# Mutations at the interface of a minibinder with a DUF6998 domain

A tryptophan is the only aromatic residue at the binding site on this DUF6998 domain-containing protein from Alphaproteobacteria. It lies in a largely polar loop, on a surface rich in arginine and lysine. The binder is a 92-residue miniprotein that meets this surface with its strands and connecting loops. All structures and outcomes described here are computational predictions, with no experimental confirmation.

Target sequence: MALKLSSKTNSQLLALIADCQNELRSRDVIQSANIVGDLAETYVCSALGLKRQGKSAKGVDAVGPDGTRYEIKGRRLTPWNKSRQLSALRGLDQKPFDVLAGVLFDERFQVQRAALIPYQVVRKRAGPMPRVNAHRFLLKDIVWDMPGVIDITDNVRKAEQAL

Starting binder sequence: DAEKRALGRAIADFVIEESGKDYTFSVQYDDQENSWVVILEGADDDVIEVHFPNDEDLSSFEVFYKDKDLNTYLVSVTKNGSGYDLTQVRIN

Predicted starting complex, target first:
């Protein structure tokens, strides 16, 4: 039987949101209120066999078996927010990662596209942010055509489906 | 939020005029970052995003954008009555 949302009060809808988020948290699919970022980390780490580094402020999001350092960013595309921005890439000039893993999600949180982007591609294309030591990178479709960029869409979707 | 959309239009018009390129644009609230974004779209995946803060006081501030050729521009924005004065410098 499908859930009938139109019959719910605002309080009942908010309780469902809380219950759904709590369940995803109990499954370790998300770890915070940042659903998009957490999904990206969970799926990419599962897809590539990466060791998640946790909440350390000094480290990258994950490390591969060969020691490759991954920064992982997610972006949800919706009709009201079509920005392709991946930010904040802090301290970018100090080469804080070797690879940026970028994941685009659709409005319903399904994986749309994903890429592994070498640091040199990120550094060349990222723009500065005002008043902070950080950059933003636009995950445009043309990025998948750039040398060294690896399409991991199928890998990330397979991880999404296994969960 | 009428003022944020007017500001976004002013930024878009400025970037279009400075570039001489045929962009369409939209001004959107970026709820993931709690900011505003001007998205300019041209041919062949030529997309520019200009992000500005969701602040109550935007009388004087700076934004950055990159064009398709990776030229980076620092845009200075100053409110002038009911309009805006914009200037830019290329920084790379």
């Amino acid at each position: 039987m499908a859930l009938k949302l139109s019959s719910k009060t605002n309080s009942q809808l908010l309780a469902l949101i809380a219950d759904c988020q709590n369940e995803l948290r109990s499954r370790d699919v998300i770890q915070s209120a940042n659903i998009v970022g957490d999904l990206a980390e969970t799926y990419v780490c599962s897809a590539l066999g990466l060791k998640r580094q946790g909440k350390s402020a000094k480290g990258v999001d994950a490390v591969g078996p060969d020691g490759t350092r991954y920064e992982i960013k997610g972006r949800r595309l919706t009709p009201w927010n079509k920005s392709r921005q991946l930010s904040a890439l802090r301290g970018l000039d100090q080469k804080p990662f070797d690879v940026l893993a970028g994941v685009l999600f659709d409005e319903r949180f399904q994986v749309q596209r994903a890429a592994l982007i070498p640091y040199q591609v990120v550094r060349k294309r990222a723009g500065p942010m005002p008043r902070v030591n950080a950059h933003r990178f636009l995950l445009k479709d043309i990025v998948w055509d750039m040398p060294g960029v690896i399409d991991i869409t199928d890998n990330v979707r397979k991880a999404e489906q296994a969960l | 939020d009428a003022e944020k959309r007017a500001l976004g239009r002013a930024i878009a018009d400025f970037v279009i005029e400075e570039s001489g390129k045929d962009y369409t644009f939209s001004v959107q609230y970026d709820d993931q970052e709690n900011s505003w974004v001007v998205i300019l779209e041209g041919a062949d995946d030529d997309v520019i995003e200009v992000h500005f803060p969701n602040d109550e006081d935007l009388s004087s501030f700076e934004v950055f954008y990159k064009d398709k050729d990776l030229n980076t521009y620092l845009v200075s924005v100053t409110k002038n009555g009911s309009g805006y004065d914009l200037t830019q410098v290329r920084i790379n």

Each candidate carries one or more binder mutations and is compared with the parent, the best design up to that point.

## The binder's sheet and the target's Trp80 loop

Val47Ile, on binder strand 3, is predicted to be tolerated, with no clear change. The backbone hydrogen bond to target Lys140 persists, as expected of a bond that does not use the side chain. Isoleucine adds packing against that lysine to no evident benefit, and the starting design remains the parent.

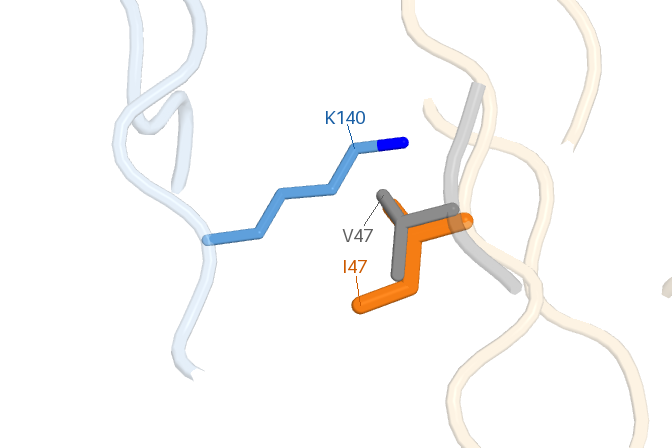
Val47Ile beside target Lys140, with the old side chain in gray, the new one in orange and target residues in blue. Each close-up shows one of several predicted models, with close polar atoms joined by dashes; the description keeps to bonds found in a majority of the models.

Ile39Lys/His51Ala gives a large predicted loss. On strand 2, Ile39 lies against target Lys82, whereas lysine hydrogen-bonds to its backbone and brings a like charge nearby. On strand 3, alanine keeps the contact of His51 with target Arg136 but no longer reaches Gln85. Binder Gln28 also loses its bond to the Lys82 backbone. Either mutation could be responsible.

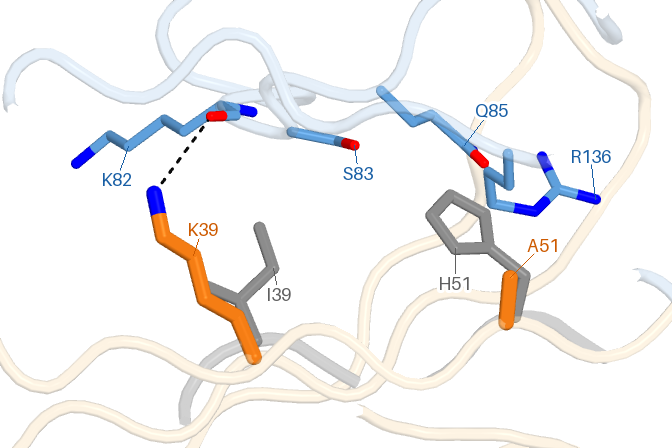
Ile39Lys/His51Ala with target Lys82, Ser83, Gln85 and Arg136.

Asp30Ser/Leu70Met is computed to be unfavorable. Serine on strand 1 still hydrogen-bonds to target Asn81 but cannot replace the aspartate's salt bridge with Arg75. On strand 5, methionine retains target Arg125 and lets go of Lys124. The missing charge pair is a plausible cause, although the mutations are not separated.

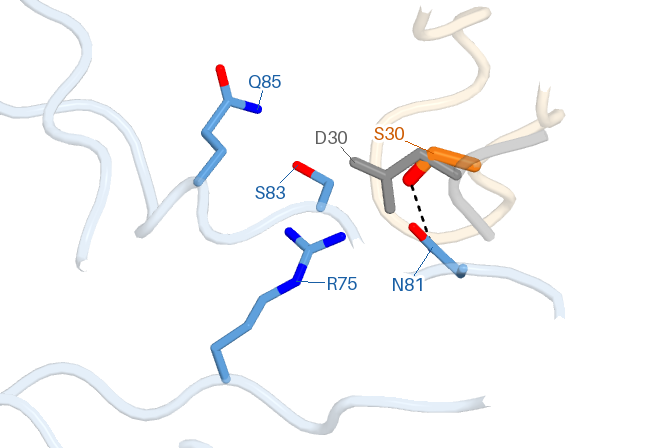
Asp30Ser with target Arg75, Asn81, Ser83 and Gln85.

Glu33Asp/Glu49Pro is predicted to be highly damaging. Glu49, on strand 3, hydrogen-bonds to target Ser83 and the Arg84 backbone and rests against Leu138. Proline keeps only some packing on Ser83 and, lacking an amide hydrogen, is generally a poor fit for a strand. The binder shifts on the target, and a new salt bridge from loop residue Asp33 to target Arg136 does not compensate.

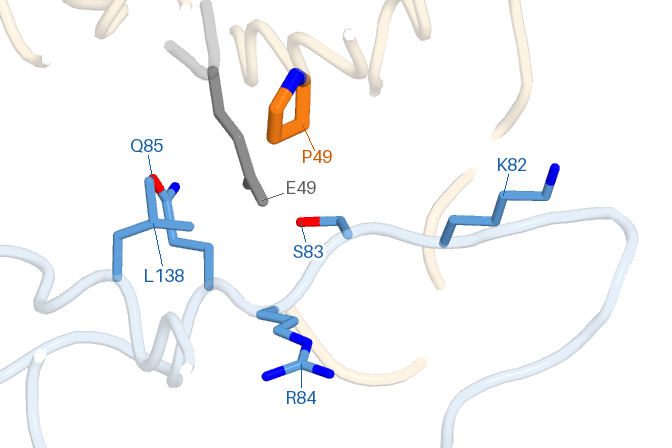
Glu49Pro with target Lys82, Ser83, Arg84, Gln85 and Leu138.

Glu49Arg alone also produces a large predicted loss. The binder can no longer be placed reliably, so the arginine's contacts are unknown. A long cation replaces a hydrogen-bond acceptor on an already basic surface, which suggests that the glutamate's bonds and charge help to position the binder.

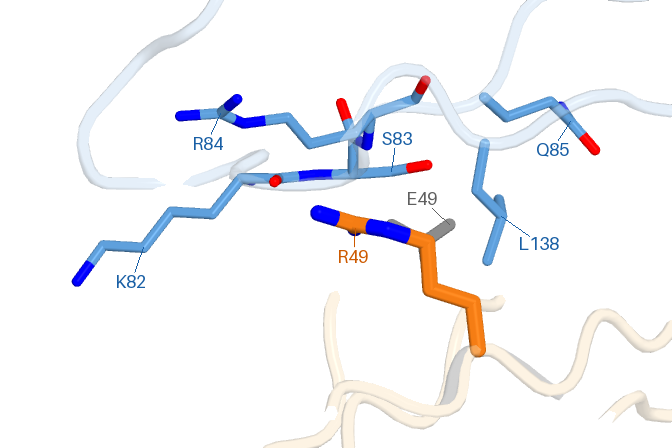
Glu49Arg, laid onto the parent's pose, with target Ser83, Arg84 and Leu138.

His51Thr/Ile91Val yields a predicted gain and becomes the parent. Where histidine lies against target Gln85 and Arg136, threonine forms a hydrogen bond to Gln85, and its branched side chain generally suits a strand. Near the C-terminus, Ile91 only grazes target Pro128 and valine makes no lasting contact. The contacts point toward Thr51, but its contribution is not isolated.

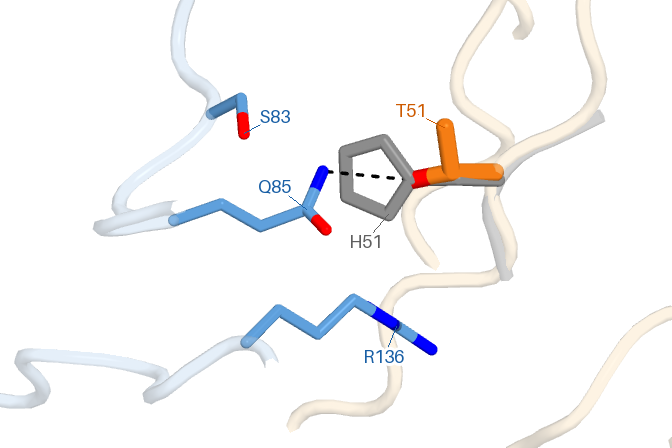
His51Thr with target Ser83, Gln85 and Arg136.

## From the loop after strand 1 to strands 4 and 5

Asp31Glu/Glu33Ala, in the loop after strand 1, is computed to be strongly unfavorable. Asp31 hydrogen-bonds to target Asn81, while the longer glutamate finds no stable partner. Ala33 settles against target Gln85, but binder Gln28 and Gln32 lose their bonds to the backbone of target Lys82 and Gly74, respectively. Because Asp31Glu preserves charge, the loop's geometry may matter, though an acid is also removed at position 33.

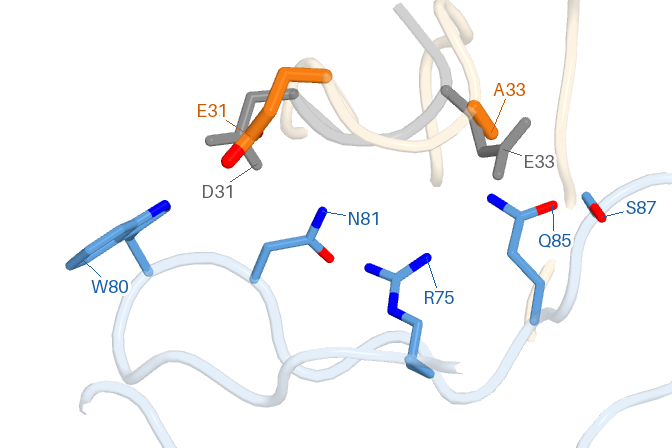
Asp31Glu/Glu33Ala with target Arg75, Asn81, Gln85 and Ser87.

A large predicted loss follows Val63Ser/Tyr65Asn/Leu70Met. Val63 and Tyr65, on strand 4, have little contact with the target. Asn65 gains a hydrogen bond to target Arg136, and Met70 preserves the packing on Lys124 and Arg125. However, binder Phe64, Lys66 and Thr72 each lose contact with part of the target's Ala126–Pro130 loop. Replacing good strand formers with small polar residues may unsettle the sheet.

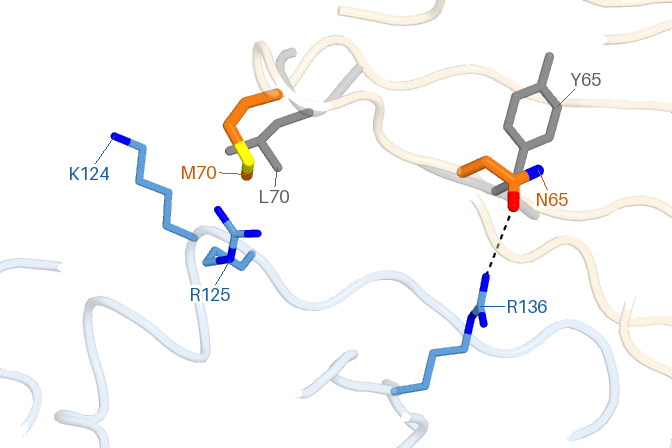
Tyr65Asn/Leu70Met with target Lys124, Arg125 and Arg136.

Ser26Glu, on strand 1, is predicted to be advantageous and is carried forward. Serine has no regular partner on the target, whereas the longer, acidic glutamate forms a salt bridge with Lys82. Nearby, binder Gln28 gains packing on Lys82 and a hydrogen bond to the Pro79 backbone. This gain belongs to a single mutation and probably reflects a firmer hold around the lysine.

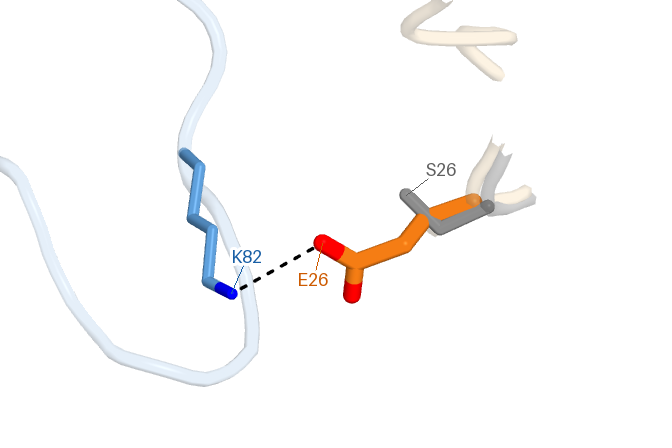
Ser26Glu beside target Lys82.

Gln28Phe/Ile39Leu/Thr51Tyr results in a predicted loss. Phenylalanine on strand 1 covers target Asn81, Lys82 and Ser83 but cannot make the glutamine's hydrogen bonds to the Pro79 and Lys82 backbone. Leu39 only brushes Lys82. Thr51, which in this parent rests on target Arg136, gives way to a tyrosine that also reaches Gln85 and bonds to Ser83. The added aromatic surface apparently fails to repay the lost interactions.

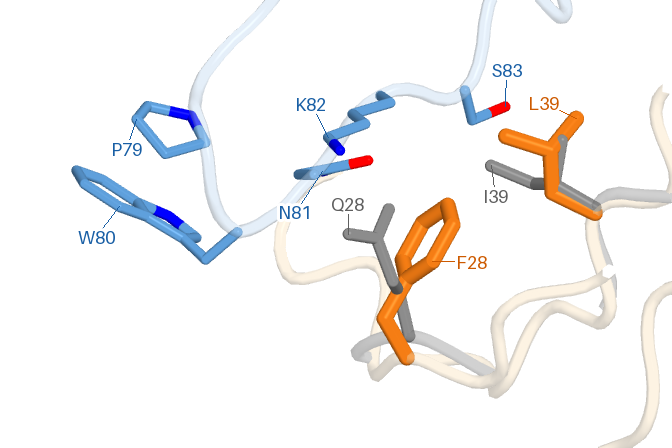
Gln28Phe/Ile39Leu with target Pro79, Asn81, Lys82 and Ser83.

Val47Ile, now in the updated parent, is again computed to be neutral and is not kept. Valine here makes only marginal contact with target Leu138 and Lys140, and isoleucine lies against both. Slightly more bulk at this position seems to matter little in either background.

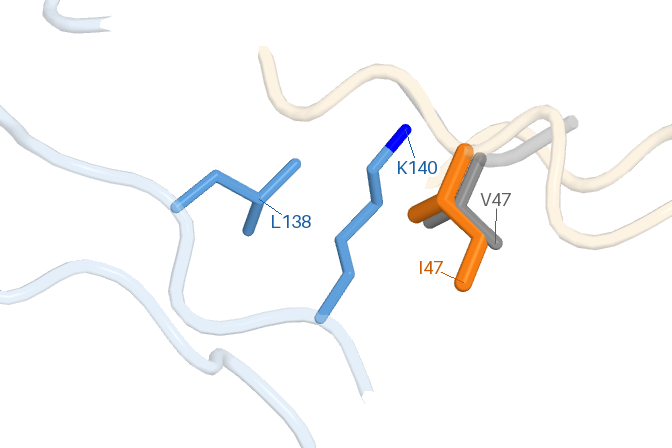
Val47Ile with target Leu138 and Lys140.

Glu49Lys/Leu70Phe is predicted to be severely damaging. No reliable binding arrangement emerges, leaving no contacts to compare with those of Glu49 around target Ser83 or Leu70 against Lys124 and Arg125. Since Glu49Arg has a similar effect alone, the charge reversal is the likelier cause, and the phenylalanine cannot be judged.

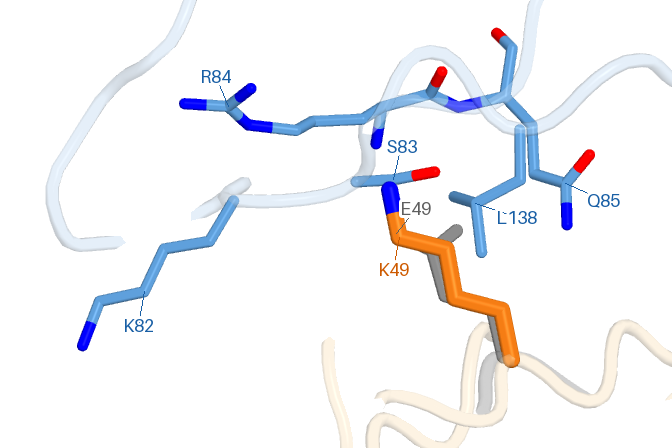
Glu49Lys, laid onto the parent's pose, with target Ser83, Arg84, Gln85 and Leu138.

## Strand 4 and the target's Pro128 loop

Phe64Tyr leaves the predicted outcome essentially unchanged, and the parent stays. Either ring lies across target Pro128, Met129 and Pro130, a nonpolar stretch well suited to an aromatic side chain. The added hydroxyl makes no hydrogen bond to the target, which may explain the lack of benefit.

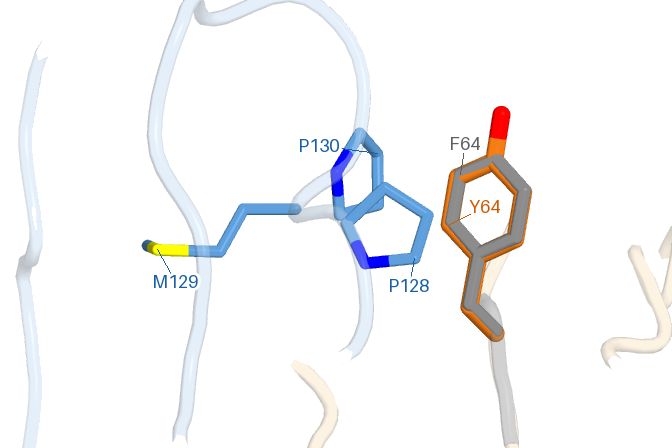
Phe64Tyr with target Pro128, Met129 and Pro130.

For Val63Trp/Phe64Met/Leu70Glu, the predicted loss is large. Tryptophan makes no more contact with target Pro130 than valine does, and Met64 keeps the prolines but loses Met129. Glu70 forms no salt bridge with target Lys124 or Arg125 and largely gives up the leucine's packing. These basic residues may serve the binder through their aliphatic portions, so an acid is not automatically a good partner.

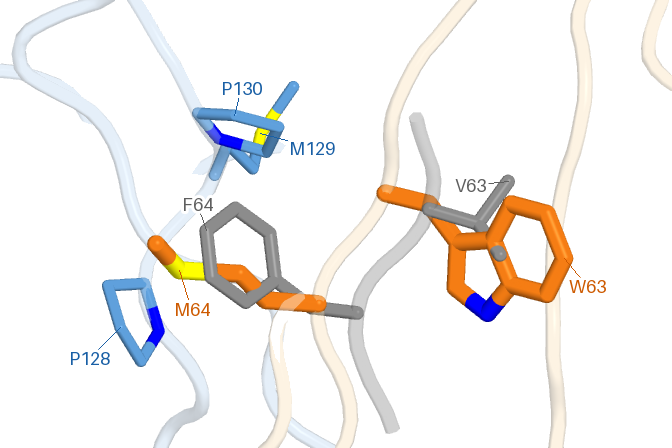
Val63Trp/Phe64Met with target Pro128, Met129 and Pro130.

Phe61Leu/Lys66Val/Lys68Ala is computed to be favorable and becomes the parent. Position 61, on strand 4, and position 68, in the following loop, have no persistent target contact before or after. Val66 retains little of the lysine's packing on target Arg125, Ala126 and Gly127. Elsewhere, binder Asp45 gains a hydrogen bond to the target's Asp141 backbone. The mutated residues' own contacts do not explain the gain, although removing lysines may reduce repulsion from the basic surface.

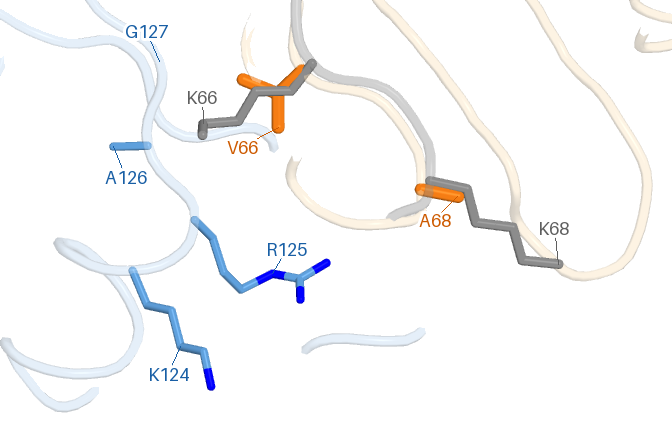
Lys66Val/Lys68Ala with target Lys124, Arg125, Ala126 and Gly127.

## Binder loops and the strands beside them

Gln32Met, in the loop after strand 1, causes a large predicted loss. Glutamine hydrogen-bonds to the backbone of target Gly74 and Arg76 while resting on Arg75. Methionine is similar in size and keeps the packing, but not the bonds. The amide therefore appears to be the important feature at this target strand.

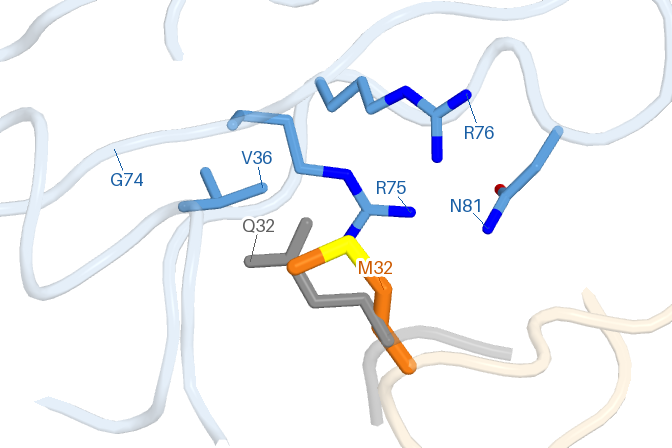
Gln32Met with target Gly74, Arg75 and Arg76.

Glu26His/Ile39Val/Glu49Val is computed to be very unfavorable. The complex cannot be modelled with confidence. The mutations remove the acid that pairs with target Lys82, shorten the side chain lying against it, and eliminate the carboxylate that bonds to Ser83 and Arg84. The result fits the other replacements of Glu49, but all three changes could contribute.

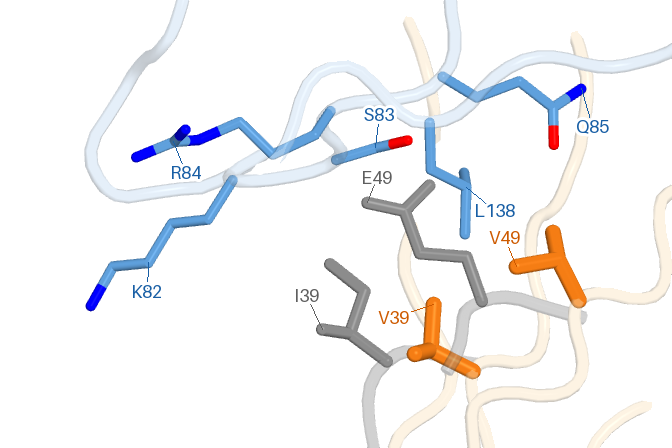
Ile39Val/Glu49Val with target Lys82, Ser83, Arg84, Gln85 and Leu138.

Asp45Ile, in the loop before strand 3, is predicted to be markedly damaging. Aspartate lies against target Lys140, Asp141 and Ile142 and hydrogen-bonds to the backbone of the latter two. Isoleucine retains only packing on Ile142, and the more distant bond from binder Gln32 to target Gly74 also disappears. The aspartate's bonds seem to outweigh any repulsion from Asp141.

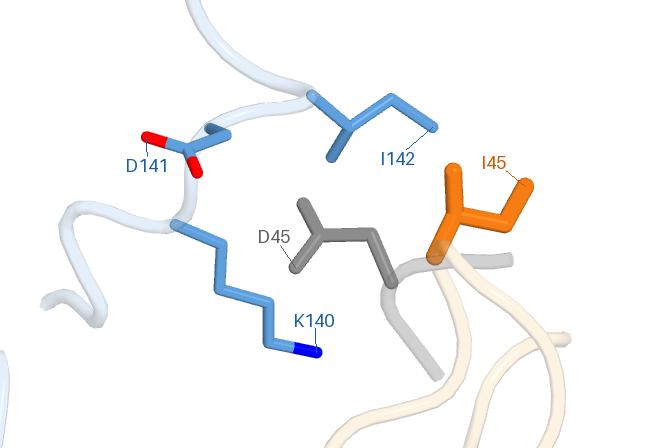
Asp45Ile with target Lys140, Asp141 and Ile142.

## The assembled interface

The best design overall carries Ser26Glu/His51Thr/Phe61Leu/Lys66Val/Lys68Ala/Ile91Val. It shows a large predicted gain over the starting design, and its interface is modelled with confidence.

Final binder sequence: DAEKRALGRAIADFVIEESGKDYTFEVQYDDQENSWVVILEGADDDVIEVTFPNDEDLSSLEVFYVDADLNTYLVSVTKNGSGYDLTQVRVN

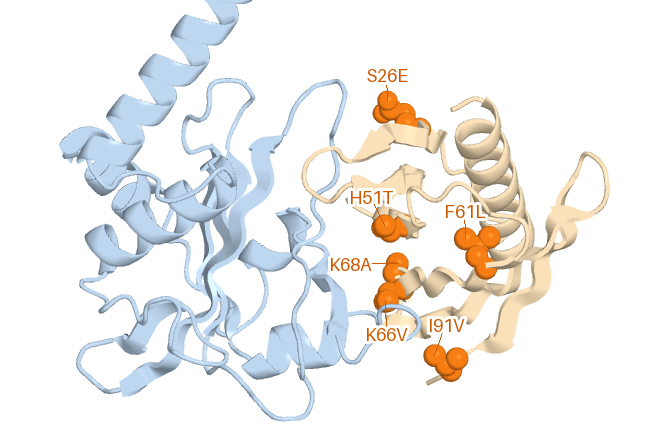
The final complex, with the target in pale blue, the binder in pale orange and the side chains that differ from the start as orange spheres.

The predictions favor a binder that offers acids and amides to this target's basic side chains and exposed backbone. Single mutations give the clearest support for four binder positions: Glu49 at target Ser83 and Arg84, Gln32 at the Gly74 and Arg76 backbone, Asp45 at the Asp141 and Ile142 backbone, and Glu26 at Lys82. Combined mutations suggest also keeping binder Asp30 for target Arg75, Asp31 for Asn81, and Gln28 for the Pro79 and Lys82 backbone.

Nonpolar contact is favored at particular places: an aromatic ring at binder position 64 over target Pro128–Pro130 and, less certainly, Leu70 against Lys124 and Arg125 and Ile39 against Lys82. Binder position 47 accepts valine or isoleucine, and threonine at 51 and valine at 66 each belong to a favorable combination.

The predictions argue against positive charge at binder position 49, against hydrophobic replacements for side chains that bond to the target's backbone, and possibly against small polar residues at positions 63 and 65. Added packing alone brings no computed advantage in these candidates, and it is best sought only where the existing hydrogen bonds and salt bridges stay intact.